# Reshaping a nanobody against a WG repeat-containing protein

The target, a WG repeat-containing protein from Methylobacteriaceae (possibly a single domain): MSREIVRDRAGRVLGWYEDNGISGRINARDASGRWIGFYDKKLNETRDPGGRLLAKGNVLPSLIFRP

The starting nanobody: QVQLQESGGGLVQPGSSLRLSCAASGFTFSEYDMHWVRQAPGKGPEWVSSIDDKGDITNYATSVKGRFSISRDNPSKTLYLQMNSLRPEDSAVYYCARDGPILTYSDSDGRNYRGQGTQVTVSS

Predicted starting complex, target first:
Amino acid sequence: MSREIVRDRAGRVLGWYEDNGISGRINARDASGRWIGFYDKKLNETRDPGGRLLAKGNVLPSLIFRP
Amino acid sequence: QVQLQESGGGLVQPGSSLRLSCAASGFTFSEYDMHWVRQAPGKGPEWVSSIDDKGDITNYATSVKGRFSISRDNPSKTLYLQMNSLRPEDSAVYYCARDGPILTYSDSDGRNYRGQGTQVTVSS
């Protein structure tokens, strides 16, 4: 499992990505640890936790970097 | 070591255009999806746009769709953002960022996956 923490300029955790190296997915979690979506590397698709297609391509940053 | 250097920002009037560039080094640029992120004073960072490694698939935040165009030139290791019909609410520091499980805010540990940014100011 690799984890990549996303922080703002003040060092506050905004969320993180997780990759277990097995599923072919990168999971995104918010700062509280809630699963907010995933990117499927094989299909090149970003989906929400319910599996709904959000976009072709990797837009996981759109789930973490929000206005 | 990963380095990203943004340029092309400036002070412009509403309705103007600007083209931002991001020069990349220290990694195989053509293997990575790339993003633009912006941050206005007193606000959290906002994702603006993404482009896949081949340049075939692009995505935009609703607030910029139809006005901004992301592109890349893999031989020159350069990412671009064409910004048209600029508005005062587009004023921000713009950063390019590398994608994937290593997409992170830069810190002093040398895990810098975004540059210093380029300031865009749109005002009358």

Numbering runs sequentially along each chain and follows no antibody scheme. All structures and outcomes here are computed predictions, untested by experiment.

The site comprised the target's helical P61 and S62, with neighbouring strands and loops. The binder met it largely through its framework: W47 covered target V59, P61 and S62, P45 lay against target D8, L14 and F65, and Y95 hydrogen-bonded to target R9. From the CDRs, H35 met target P61, I57 and N59 engaged target K56, and D99 hydrogen-bonded to target N58.

## Round 1: Y105F

Y105F yielded a binder predicted to grip about as firmly as the starting design. This CDR3 tyrosine only grazed target R7, and phenylalanine made no lasting contact, so the hydroxyl apparently contributed little. The swap was not kept.

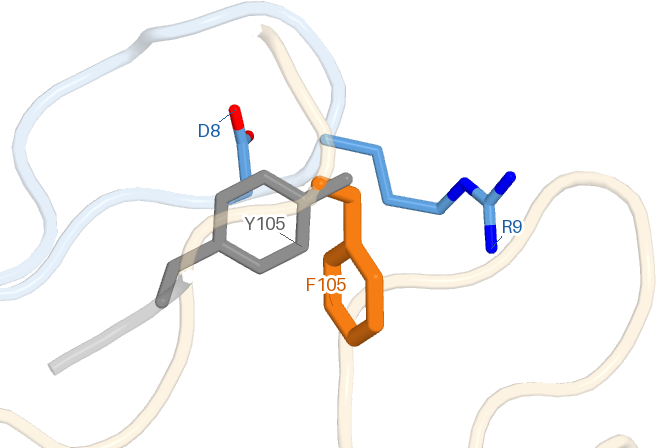
Y105F near target D8 and R9, with the old side chain gray, the new one orange and target residues blue. Only one of the repeated predictions is pictured each time, with dashes for its possible hydrogen bonds; the text follows the consensus of the predictions, so the two can differ.

## Round 2: T104E

T104E against the starting design was a predicted tie. The CDR3 threonine had brushed target E4 and I5. Glutamate found no stable partner, although binder Y105 settled against target R3. The design stayed as it was.

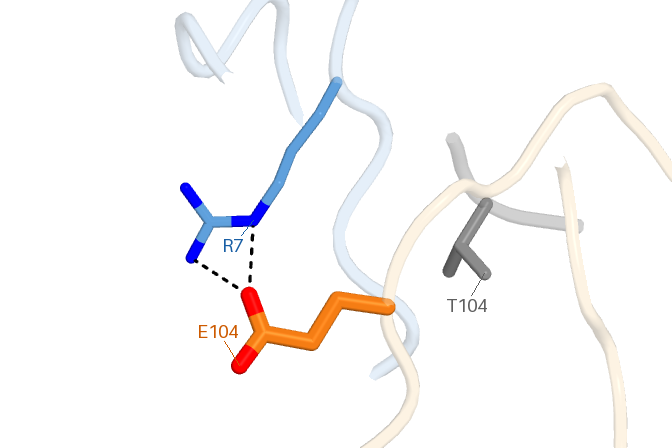
T104E, shown with target R7.

## Round 3: T104N

T104N was classed as neutral for predicted affinity. Asparagine traded the threonine's light contacts for one with target S2. The binder shifted, separating its P45 from target L14 and breaking its Y95 hydrogen bond to target R9. Those losses carried no evident cost, but T104 stayed.

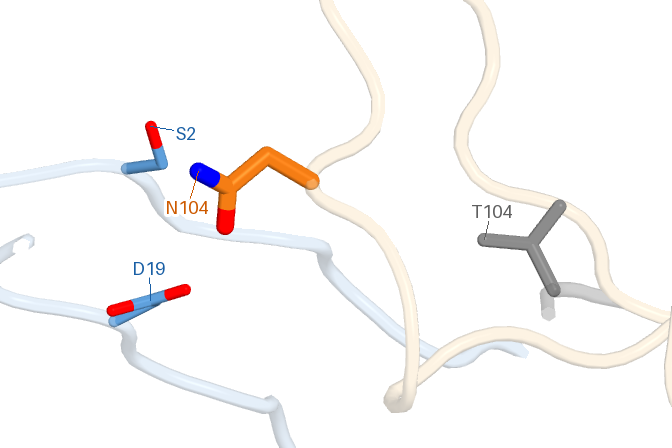
T104N, shown with target S2 and D19.

## Round 4: I57L

With I57L, the modelled hold loosened relative to the starting design. In CDR2, isoleucine had rested against target K56, whereas the leucine variant could not be placed reliably. Since both residues are hydrophobic and equal in size, the position of the branch probably mattered.

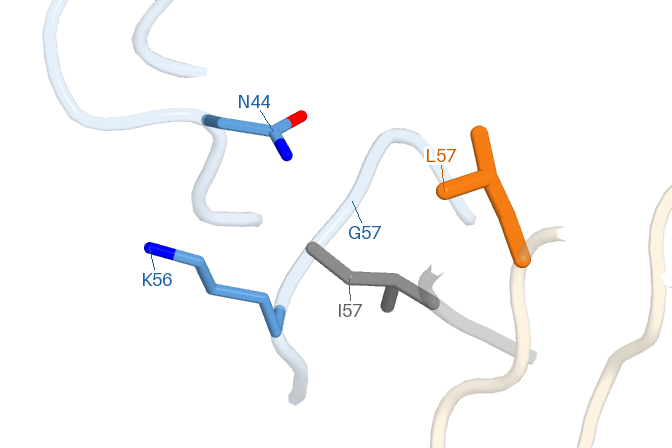
I57L beside target N44, K56 and G57.

## Round 5: I57M

I57M gave a binder expected to grip less firmly than the starting design. The contact with target K56 gave way to an uncertain binding mode. Lysine offers a hydrocarbon stem for packing, and flexible methionine may have supported it less well than the stiffer isoleucine.

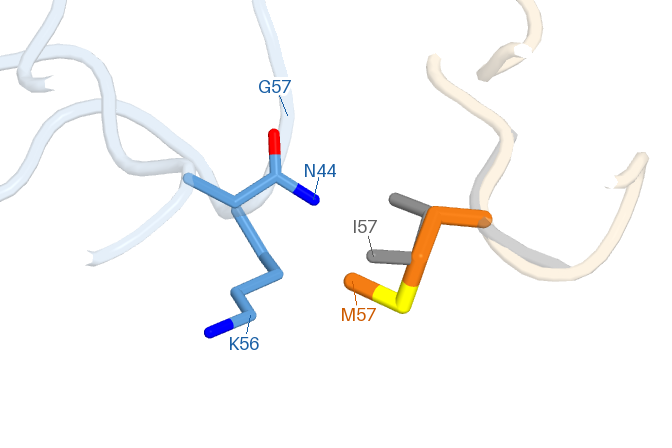
I57M overlaid on the earlier pose, beside target N44, K56 and G57.

## Round 6: I57N

Between I57N and the starting design, the predicted advantage went to the starting design. Polar asparagine also left the complex poorly defined. Together, these replacements suggested a preference for a hydrophobic, beta-branched residue beside target K56, and I57 remained.

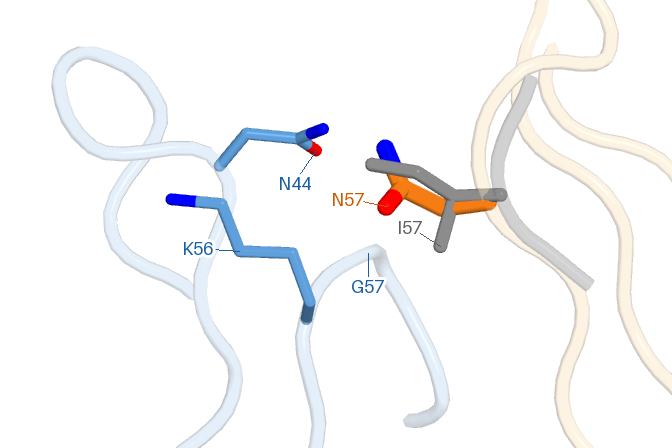
I57N beside target N44, K56 and G57.

## Round 7: Y105I

Y105I was predicted to be strongly affinity-enhancing and became the best design so far. Where tyrosine had skimmed target R7, isoleucine nestled against target R3, and the pose shifted. In this arrangement, binder I102 made a backbone hydrogen bond to target S2 and lay among target S2, R3, E4, Y17, D19 and I26. Phenylalanine had brought no gain at 105, so the smaller, branched side chain plausibly helped CDR3 seat against the target's N-terminus.

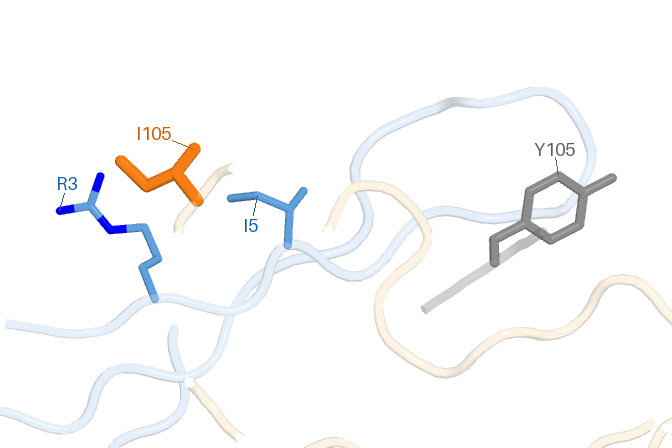
Y105I, shown with target R3 and I5.

## Round 8: S50L+P101E+G110V+R111N

With S50L+P101E+G110V+R111N, the computed hold became far looser than that of the Y105I design. Binder S50 in CDR2 had lightly touched target N58. In CDR3, P101 and G110 had grazed target E4 and I5, respectively, while R111 had no regular partner. The variant had no dependable placement. Added bulk or a new acid near target E4 might have interfered, but no single swap could be blamed.

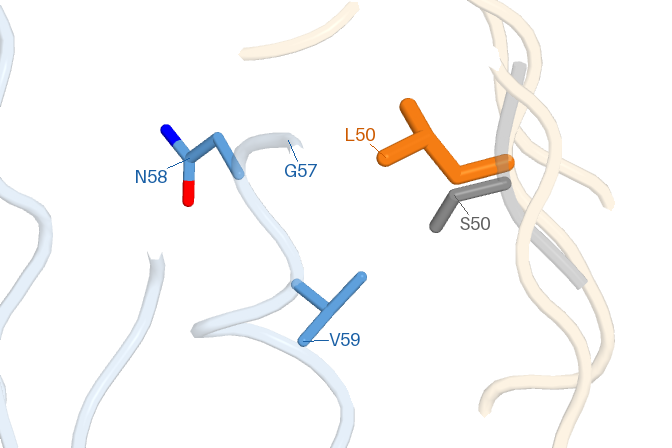
S50L beside target G57, N58 and V59.

## Round 9: D33T+N59Q+I102W+D109Y

D33T+N59Q+I102W+D109Y produced a binder predicted to grip far less firmly than the best design so far. D33 in CDR1 had only brushed target N58, and D109 in CDR3 had no persistent contact. Binder N59, however, had hydrogen-bonded to the target's K56 backbone and leaned on its V59, while I102 occupied the patch around target Y17 and I26. No convincing complex emerged. Lengthening the amide or forcing in tryptophan could have done the damage, though neither was tried alone.

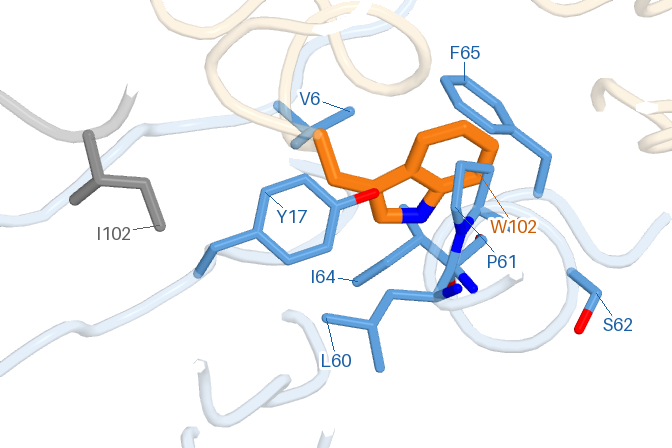
I102W overlaid on the earlier pose, with target residues including V6, Y17, P61 and F65.

## Round 10: R111K

R111K against the best design so far went, by prediction, to the existing design. Neither arginine nor lysine held a steady target contact, but binder I102 lost its contact with target E4. As the charge was conserved, an indirect change in CDR3 shape seemed plausible.

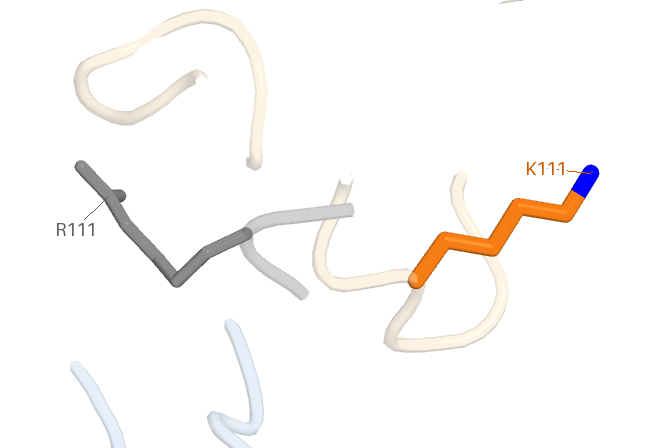
R111K, with no target residue close enough to draw.

## Round 11: G110R

G110R fell out as sharply affinity-reducing in the prediction. Glycine had sat at the edge of target I5, and arginine gained no partner. So small a contact hardly explained the loss; the loop may have needed glycine's size or backbone freedom.

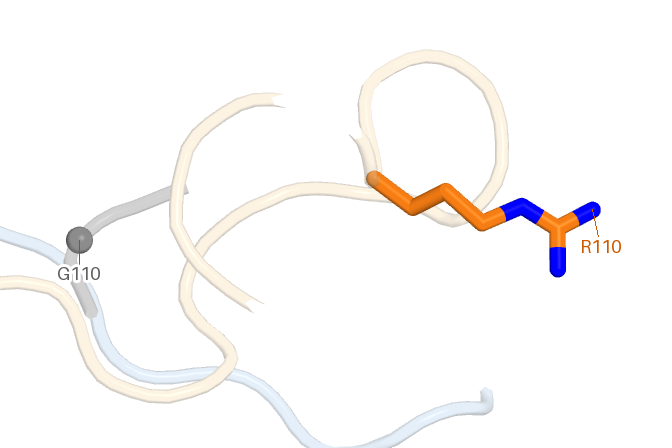
G110R, with no target residue within drawing range.

## Round 12: I102S

With I102S, the modelled hold probably loosened. Serine kept neither the backbone hydrogen bond to target S2 nor the packing around target Y17 and I26. A small polar residue would suit that partly hydrophobic patch poorly, although the outcome was uncertain. Y105I remained the only swap carried forward.

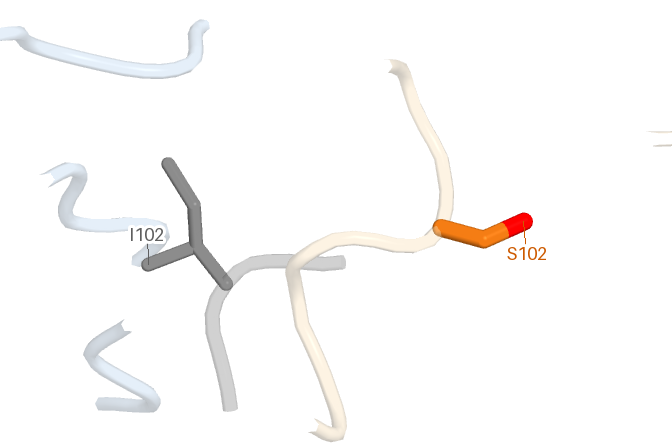
I102S, with no target residue near enough to show.

## Round 13: D99M

D99M yielded a binder predicted to grip more firmly than the best design so far, and it was kept alongside Y105I. By this stage, the CDR3 aspartate had lost its original bond to target N58 and had no stable partner. Methionine reached target P61 and F65. The gain likely came from replacing an idle charge with a flexible, nonpolar chain against those rings.

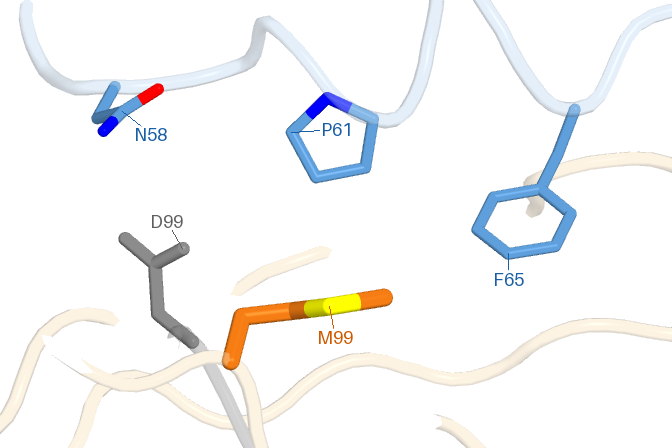
D99M beside target N58, P61 and F65.

## Round 14: E31N+D52N+L103P+R111M

For E31N+D52N+L103P+R111M versus the best design so far, the predicted advantage lay with the variant, and all four swaps were carried forward. Binder positions 31 in CDR1, 52 in CDR2 and 111 in CDR3 made no sustained contact before or after. L103 had rested on target D19, whereas proline just brushed target E4.

The gains appeared elsewhere: binder P45 met target L14, and binder Y113 formed a backbone hydrogen bond to target R9. Proline may have reorganized CDR3, but the credit belonged to the set.

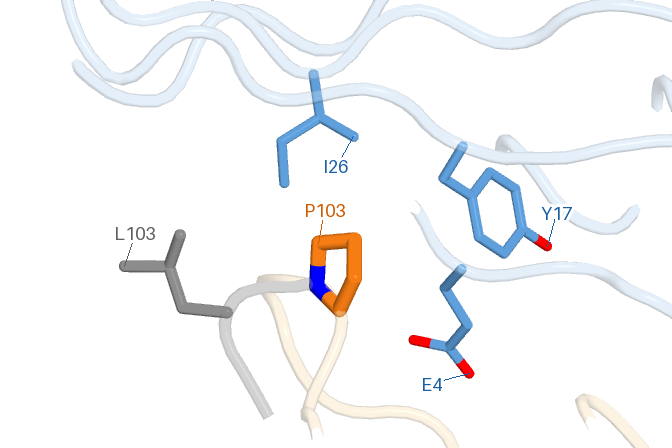
L103P, shown with target E4, Y17 and I26.

## Round 15: G55E

G55E was computed to be affinity-neutral relative to the new best design. Neither residue engaged the target from this CDR2 position. Binder I57 picked up target G57, and binder M111 reached target R9, without evident benefit. The swap was dropped.

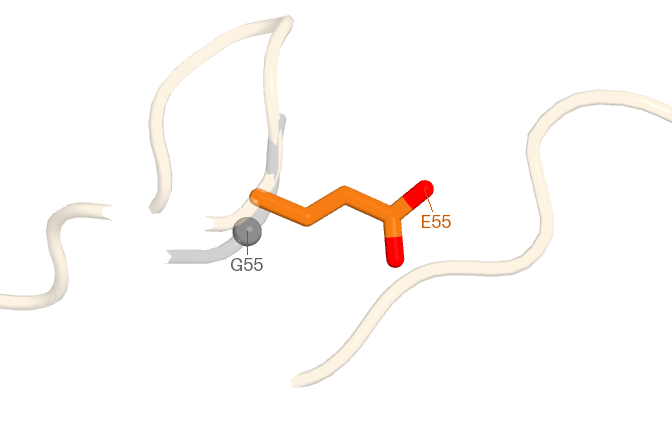
G55E, with no target residue close enough to appear.

## Round 16: G100R

With G100R, the predicted hold was essentially unchanged. The CDR3 glycine had skimmed target N58, and arginine found no lasting partner. Binder M99 and I105 gained contacts with target Y17 and S2, respectively, while binder I102 left target I26. These changes may have cancelled, and G100 stayed.

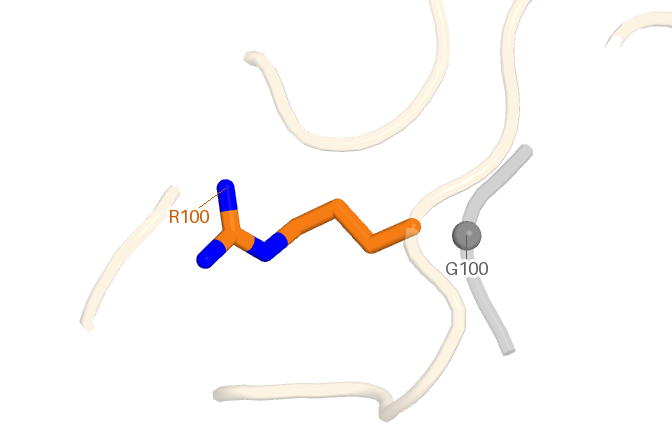
G100R, with no target residue near enough to draw.

## Y105I+D99M+E31N+D52N+L103P+R111M

The best design overall came from round 14 and was predicted to bind far better than the start, with a confidently modelled interface.

Its sequence: QVQLQESGGGLVQPGSSLRLSCAASGFTFSNYDMHWVRQAPGKGPEWVSSINDKGDITNYATSVKGRFSISRDNPSKTLYLQMNSLRPEDSAVYYCARMGPIPTISDSDGMNYRGQGTQVTVSS

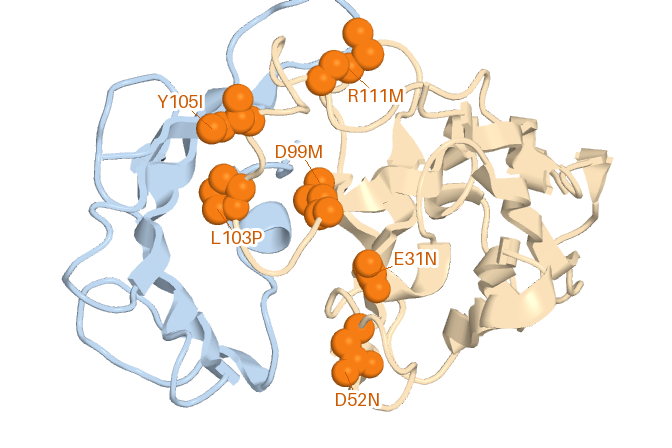
The final complex, with the target pale blue, the binder pale orange and side chains that differ from the start as orange spheres.

## What this target wants from a binder

The predictions favored nonpolar and aromatic cover over target V59, P61 and F65, supplied by binder H35, P45, W47 and M99. Backbone hydrogen bonds bordered that patch, joining binder P45 to target R66, W47 to target F65, and Y113 and G115 to target R9. Beside target K56, the favored arrangement was isoleucine at binder 57 with a hydrogen-bonding asparagine at 59.

In CDR3, the predictions favored aliphatic side chains: methionine at 99, probably isoleucine at 102 against target I26, and isoleucine over an aromatic ring at 105. The last may have acted through loop placement, since its contact with target R3 did not persist in the final interface.

They argued against leucine, methionine or asparagine at binder 57, arginine at 110, lysine at 111, probably serine at 102, and the combinations in rounds 8 and 9. Charges added at binder 55, 100 and 104 found no steady partner and brought no predicted gain.